Editing a minibinder against a Sphingobacterium antirepressor domain

The target is an antirepressor protein C-terminal domain-containing protein from an unclassified Sphingobacterium, possibly just one domain of it: MLKEGLTLDFRLAQMLQGAAELGGIVALTEVGQLRPYLSKAEAYRKYGRGVVDNWIAEGIITEKQDTPNCKVRLCRKQLASVAASQNLVQYIASTKNGH

The starting design is a helical minibinder of 88 residues: SKIDKIVKKIMKKLSEEQREEIAEYVADNFRDFKVEQIGEVDEEVLEEALDKILELIESPDFSLSDFIKTTTKLTKKIVREARKKKAQ

The two are predicted to dock like this:
Amino acid sequence: MLKEGLTLDFRLAQMLQGAAELGGIVALTEVGQLRPYLSKAEAYRKYGRGVVDNWIAEGIITEKQDTPNCKVRLCRKQLASVAASQNLVQYIASTKNGH
Amino acid sequence: SKIDKIVKKIMKKLSEEQREEIAEYVADNFRDFKVEQIGEVDEEVLEEALDKILELIESPDFSLSDFIKTTTKLTKKIVREARKKKAQ
């Protein structure tokens, strides 16, 4: 327990780190350090294909295509926000079921 | 928001020692993230930002939305000051 008993506190720490990263991603995007959009391929590498596809199907991530000839792109800030929210929901569920 | 209220309740249930441990973990990872993403930073500006992050997480009045907004502001300041240094 003492050595391996930190999982719940560690998961909360990871959730808060994710929130701080969201703040960082927003800042870096707004100051031009990061591009505001990702390709689907970039989003799949970062978050997983199944996860991203499910978010699109549920309508919580919007696809952007400026013209019919442009690649479909996904908003970096929107992806980060949804990912942070999902981590929080998963953490809360684990504490509620606290087995 | 509802999420803010839930996180606030969870954070209030923690002991001061638990909040300090979490704060140190988050601050260490924030430092690594900023150095990796920004490169060379002004050490005093970074340390001020880390102190603020520790303060926010250790506070009994923790707010997730305020935390996200504050980390955004702190990151912008770190980038701004790093760019001034490079321009010298």

The site is a largely nonpolar helical surface running from the target's D9 to V31, plus the loop after it and a helical patch from L88 to T95. Binder helices 2 and 4 lie along the long stretch, while helix 1 reaches the patch. All structures and effects here come from computer prediction, and none is measured. Each mutant is compared with the parent, the best design so far.

What does K76->N do in binder helix 4? Result: predicted binding is sharply reduced. K76 lies against the target's A27 and E30 and forms a salt bridge with E30. Asparagine is shorter and uncharged, so it probably cannot replace that link. The mutant has no reliable pose to inspect.

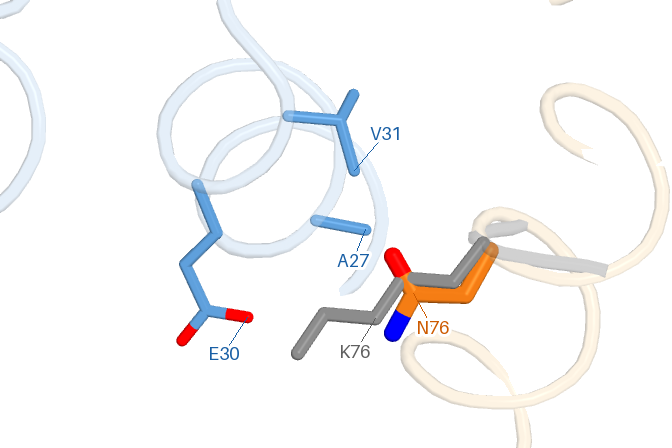
K76->N near the target's A27, E30 and V31, with the old side chain gray, the new one orange and target residues blue. Throughout, dashed lines are the polar contacts of just the one model drawn; the text follows the consensus of the predictions, so the two can differ.

How does I22->L fare in helix 2? Result: the mutant is expected to be a much weaker binder. I22 rests on the target's L12 and A13. Leucine is just as large and greasy but branches differently, so shape may matter here. With no dependable pose for the mutant, that remains a guess.

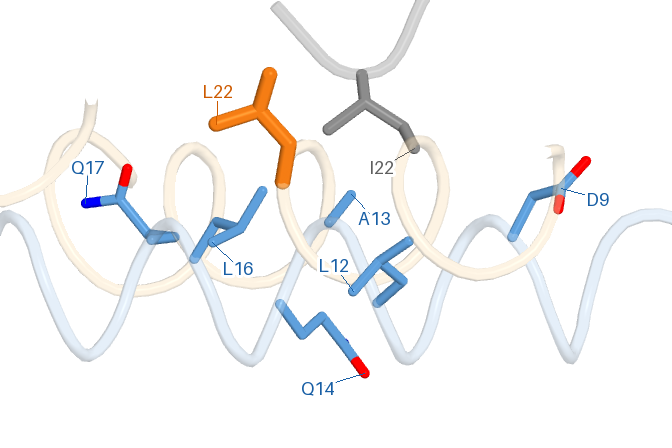
I22->L laid onto the parent's pose, near the target's L12, A13 and L16.

What about F30->Q, also in helix 2? Result: the edit is predicted to be very harmful, and the binder cannot be placed with confidence. F30 only grazes the target's A20, which hardly explains so large a loss. The ring may support the binder's own core in a way polar glutamine cannot.

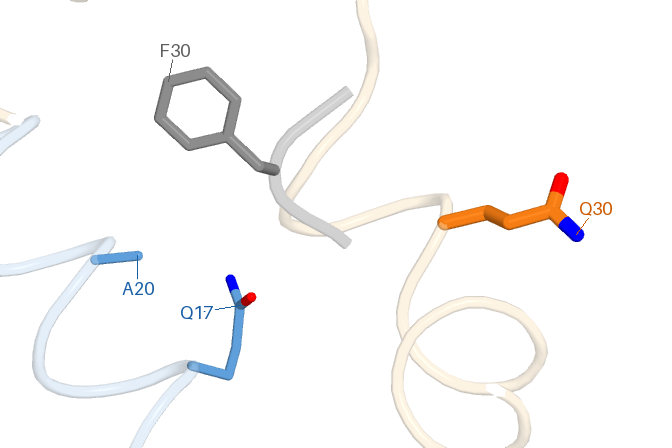
F30->Q laid onto the parent's pose, near the target's Q17 and A20.

What happens when L14->M, in a binder loop, joins Q37->R in helix 2? Result: the pair comes out behind in the prediction. M14 sits more fully on the target's L12 than leucine does. R37, however, gives up glutamine's contact with the target's L28 and its backbone hydrogen bond to Q33, which it now just brushes. That loss may outweigh the gain, but the edits are not tested separately.

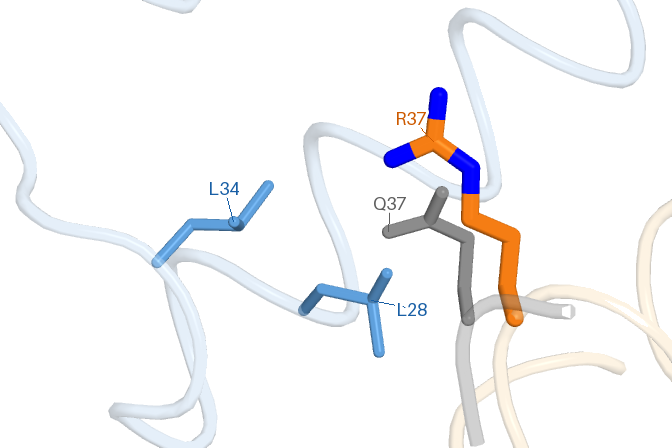
Q37->R near the target's L28 and L34.

Does K34->Y in helix 2 change anything? Result: predicted binding is improved, and this mutant becomes the parent. K34 skims the target's G24, and Y34 makes no lasting target contact. The gains are nearby, where binder F30 settles on the target's A20 and E21, and binder F33 reaches I25. The tyrosine may act indirectly, helping to seat these rings.

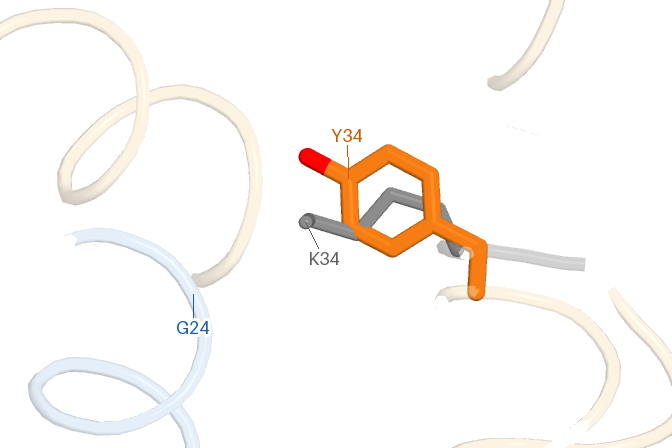
K34->Y near the target's G24.

How does K76->N behave with Y34 in place? Result: again the mutant falls far behind in the prediction. This time there is a pose to read. Lysine touches the target's A27, E30 and V31, whereas asparagine loses E30 and its salt bridge and scarcely reaches the other two. Binder R83 gains contact with V31, apparently too little to replace lysine's reach and charge.

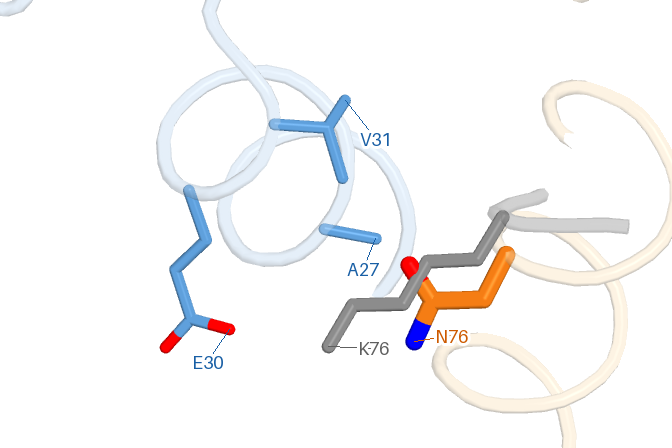
K76->N near the target's A27, E30 and V31.

What comes of I22->W together with F62->M in a binder loop? Result: a far weaker binder is expected, with no trustworthy pose. In the parent, I22 meets the target's L8, L12 and A13, and F62 meets L16. Tryptophan may crowd the first spot, and flexible methionine may cover the second less well. Either edit could be responsible.

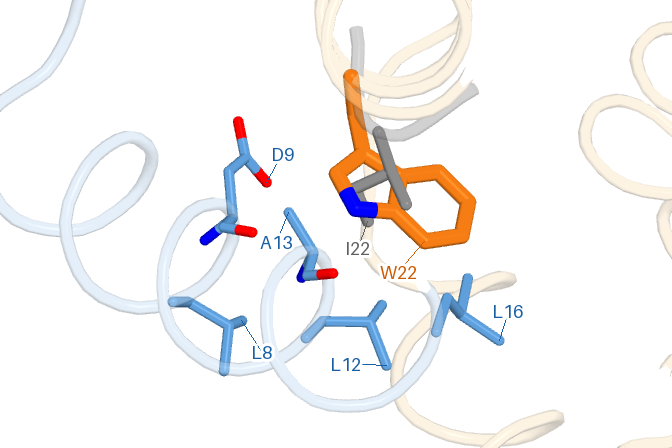
I22->W near the target's L8, L12, A13 and L16.

How about Y25->S in helix 2 with K69->A in helix 4? Result: predicted binding is essentially unchanged, and the parent stays. Y25 covers the target's L8, F10 and A13, while little S25 instead hydrogen bonds to Q17. Position 69 has no stable target contact either way. Elsewhere, binder I10 gains the target's L12, while I22 loses L8 and K76 loses V31. Gains and losses may roughly cancel.

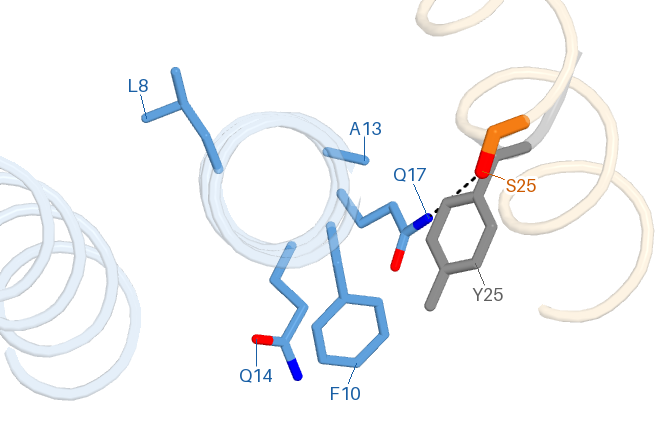
Y25->S near the target's L8, F10, A13 and Q17.

What is the effect of N29->A in helix 2? Result: the edit is predicted to be harmless, though not worth keeping. Both residues lean on the target's Q17, suggesting that this contact does not need asparagine's amide.

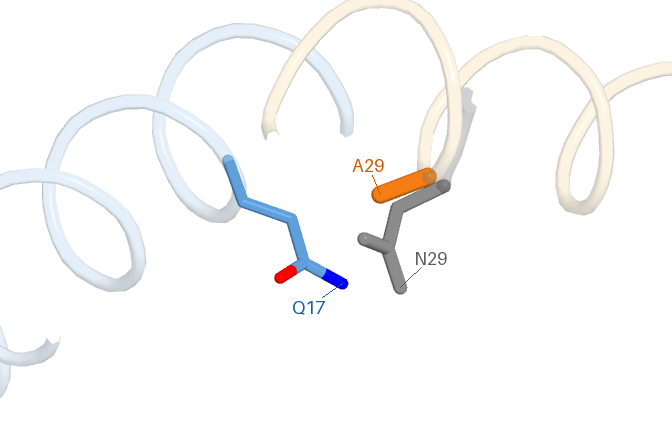
N29->A beside the target's Q17.

What if I22->L is paired with T75->I in helix 4? Result: predicted binding is reduced. L22 keeps the target's L8, L12 and A13 and adds L16, but binder V26 loses Q17. I75 keeps the target's A27 and L28 and loses threonine's contact with G24. A larger side chain may fit poorly over that glycine, though the earlier I22->L result makes leucine a suspect too.

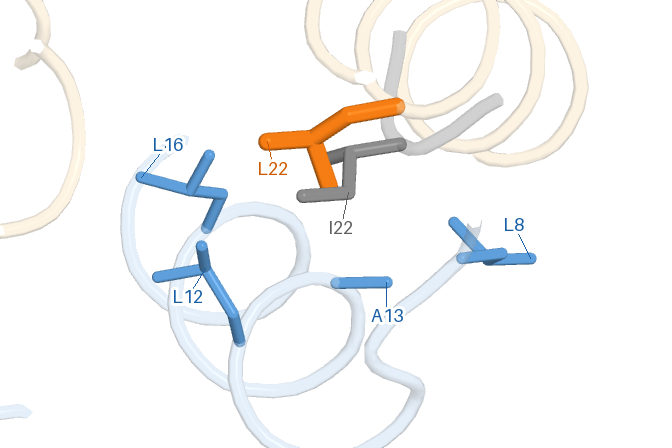
I22->L near the target's L8, L12, A13 and L16.

Does I6->V in helix 1 matter? Result: the mutant comes out level in the prediction and is not carried forward. Valine still touches the target's I92, and binder V7 picks up L88. A slightly smaller nonpolar residue seems sufficient here.

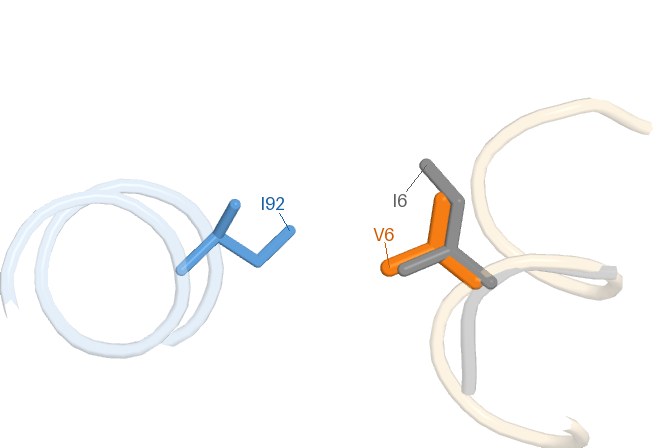
I6->V beside the target's I92.

What do Q37->N and T72->V do together? Result: the mutant is expected to be a stronger binder, and both edits enter the parent. N37 keeps the target's L28 and restores a backbone hydrogen bond to Q33, present at the start but missing in the parent. In helix 4, V72 gives up threonine's hydrogen bond to the backbone of the target's G23, but adds V26 to its contacts with G23 and A27. Valine plausibly suits this nonpolar patch, although the credit cannot be divided between the edits.

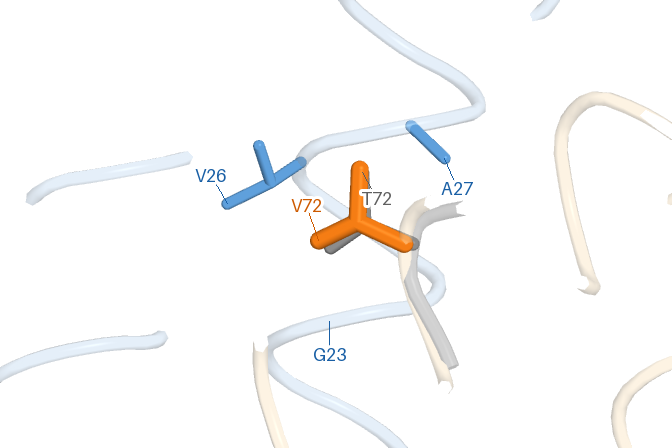
T72->V near the target's G23, V26 and A27.

And N29->A on this new parent? Result: once more, predicted binding barely moves, so N29 stays. Alanine preserves the contact with the target's Q17, again suggesting that a small side chain is enough.

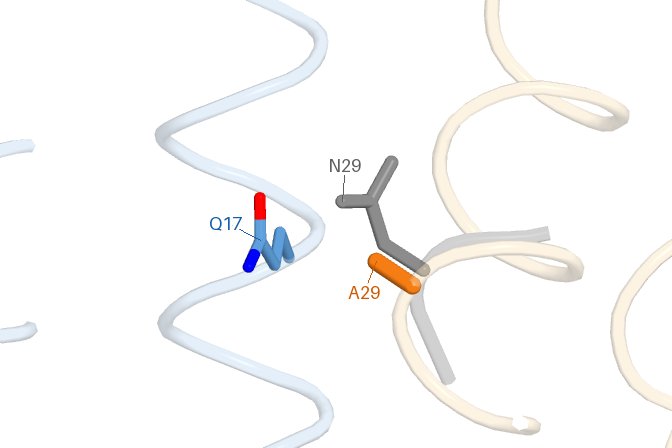
N29->A beside the target's Q17.

What follows from I3->E, near the start of helix 1? Result: the edit is predicted to be helpful and joins the parent. I3 touches the target's L88, while E3 touches both L88 and I92. Glutamate's carbon stem can lie along nonpolar residues while its charge stays in water. A negative charge also tends to stabilize the beginning of a helix, which may contribute.

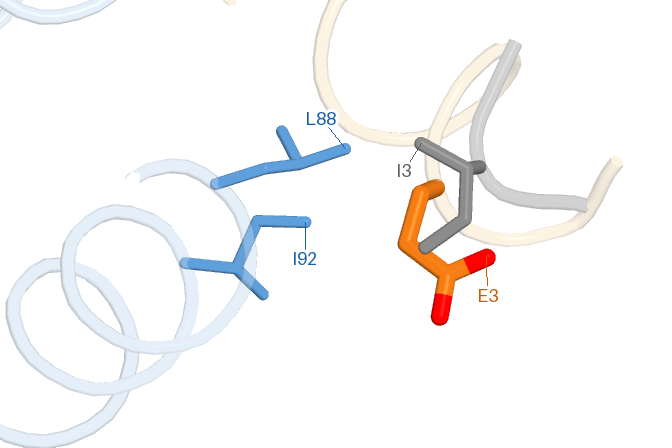
I3->E near the target's L88 and I92.

How does L54->K in helix 3 turn out? Result: the mutant is neither ahead nor behind in the prediction, and the parent stands. Neither residue makes steady contact with the target, which probably explains why adding a charge matters so little.

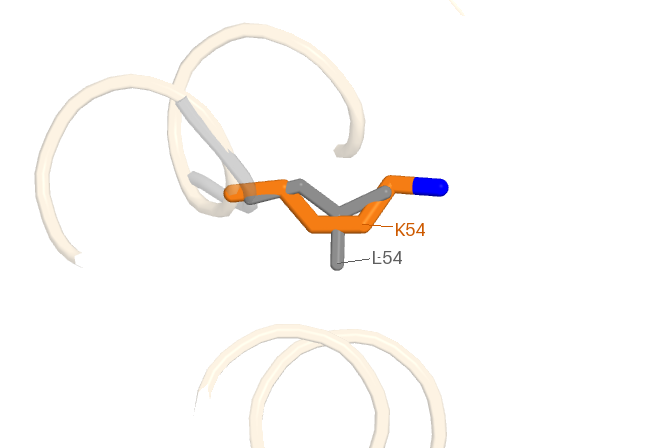
L54->K, with no target residue close enough to draw.

What about E58->L in the same helix? Result: predicted binding is about the same, so E58 remains. This position is also off the interface before and after. Binder L14 gains contact with the target's L12, with no evident benefit.

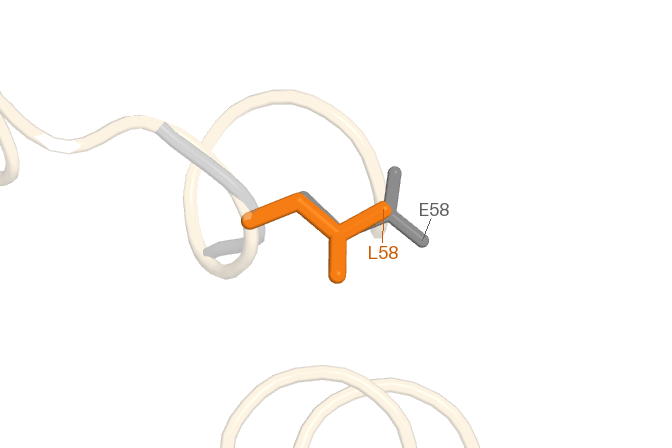
E58->L, with no target residue close enough to draw.

What happens with E3->I plus E47->Q in helix 3? Result: a weaker binder is expected. Isoleucine keeps the target's L88 but loses I92, and position 47 makes no persistent target contact in either form. Position 3 is the likelier cause, since this undoes an edit that helps on its own.

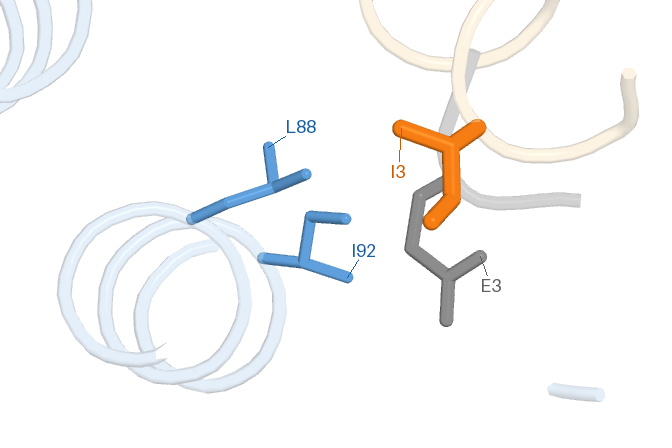
E3->I near the target's L88 and I92.

How does E3->L compare? Result: the edit is predicted to be harmful. Like isoleucine, leucine touches the target's L88 and misses I92. Glutamate's reach or charge appears to count for more here than matching a greasy surface with a greasy residue.

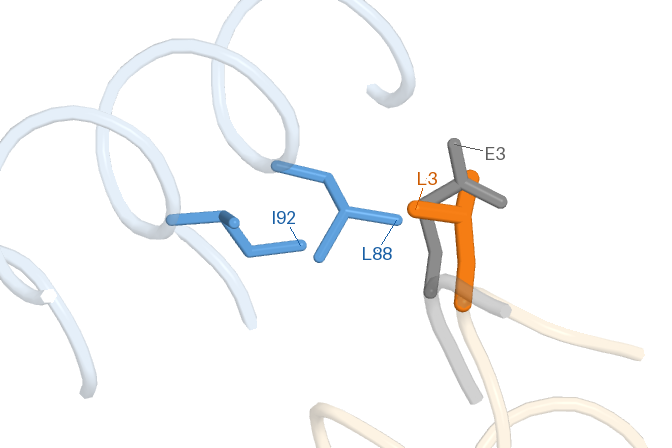
E3->L near the target's L88 and I92.

What does I38->W do in helix 2? Result: predicted binding is effectively unchanged, and the edit is not kept. I38 rests on the target's L28, whereas the larger tryptophan lies against Q33. Binder N37 also loses L28, and R83 loses its hydrogen bond to Q33. The new ring contact may offset these losses.

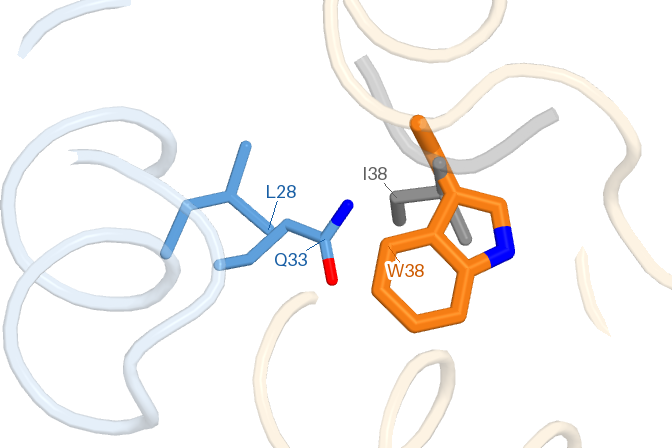
I38->W near the target's L28 and Q33.

The best design overall carries I3->E, K34->Y, Q37->N and T72->V. It comes out far ahead of the start in the prediction, with a confidently modelled interface.

Its sequence is: SKEDKIVKKIMKKLSEEQREEIAEYVADNFRDFYVENIGEVDEEVLEEALDKILELIESPDFSLSDFIKTTVKLTKKIVREARKKKAQ

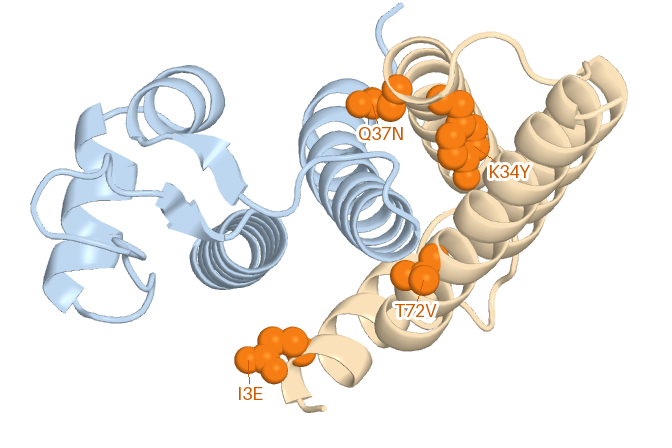
The whole final complex, with the target pale blue, the binder pale orange and side chains that differ from the start as orange spheres.

For this target, the predictions favor close nonpolar packing along the main helix, with polar anchors at its end. Binder M11, I22, V26 and F62 cover the target's L12, A13 and L16, while F30, F33, F67 and I68 continue the coverage from A19 to L28. Compact V72 and T75 fit over the target's G23, G24 and A27. The clearest polar preference is a long, positive side chain at binder position 76, facing the target's E30. Nearby, binder N37 and R83 hydrogen bond to the target's Q33.

The predictions also favor glutamate at binder position 3, beside the target's L88 and I92, and tyrosine at 34, despite its lack of direct contact. They argue against asparagine at 76, glutamine at 30, isoleucine or leucine at 3, and leucine at 22. Tryptophan at 22, methionine at 14 or 62, arginine at 37 and isoleucine at 75 merit caution, though each fares poorly only as part of a pair. Binder positions 6, 25, 29, 38, 54, 58 and 69 tolerate the replacements tried, without a predicted gain.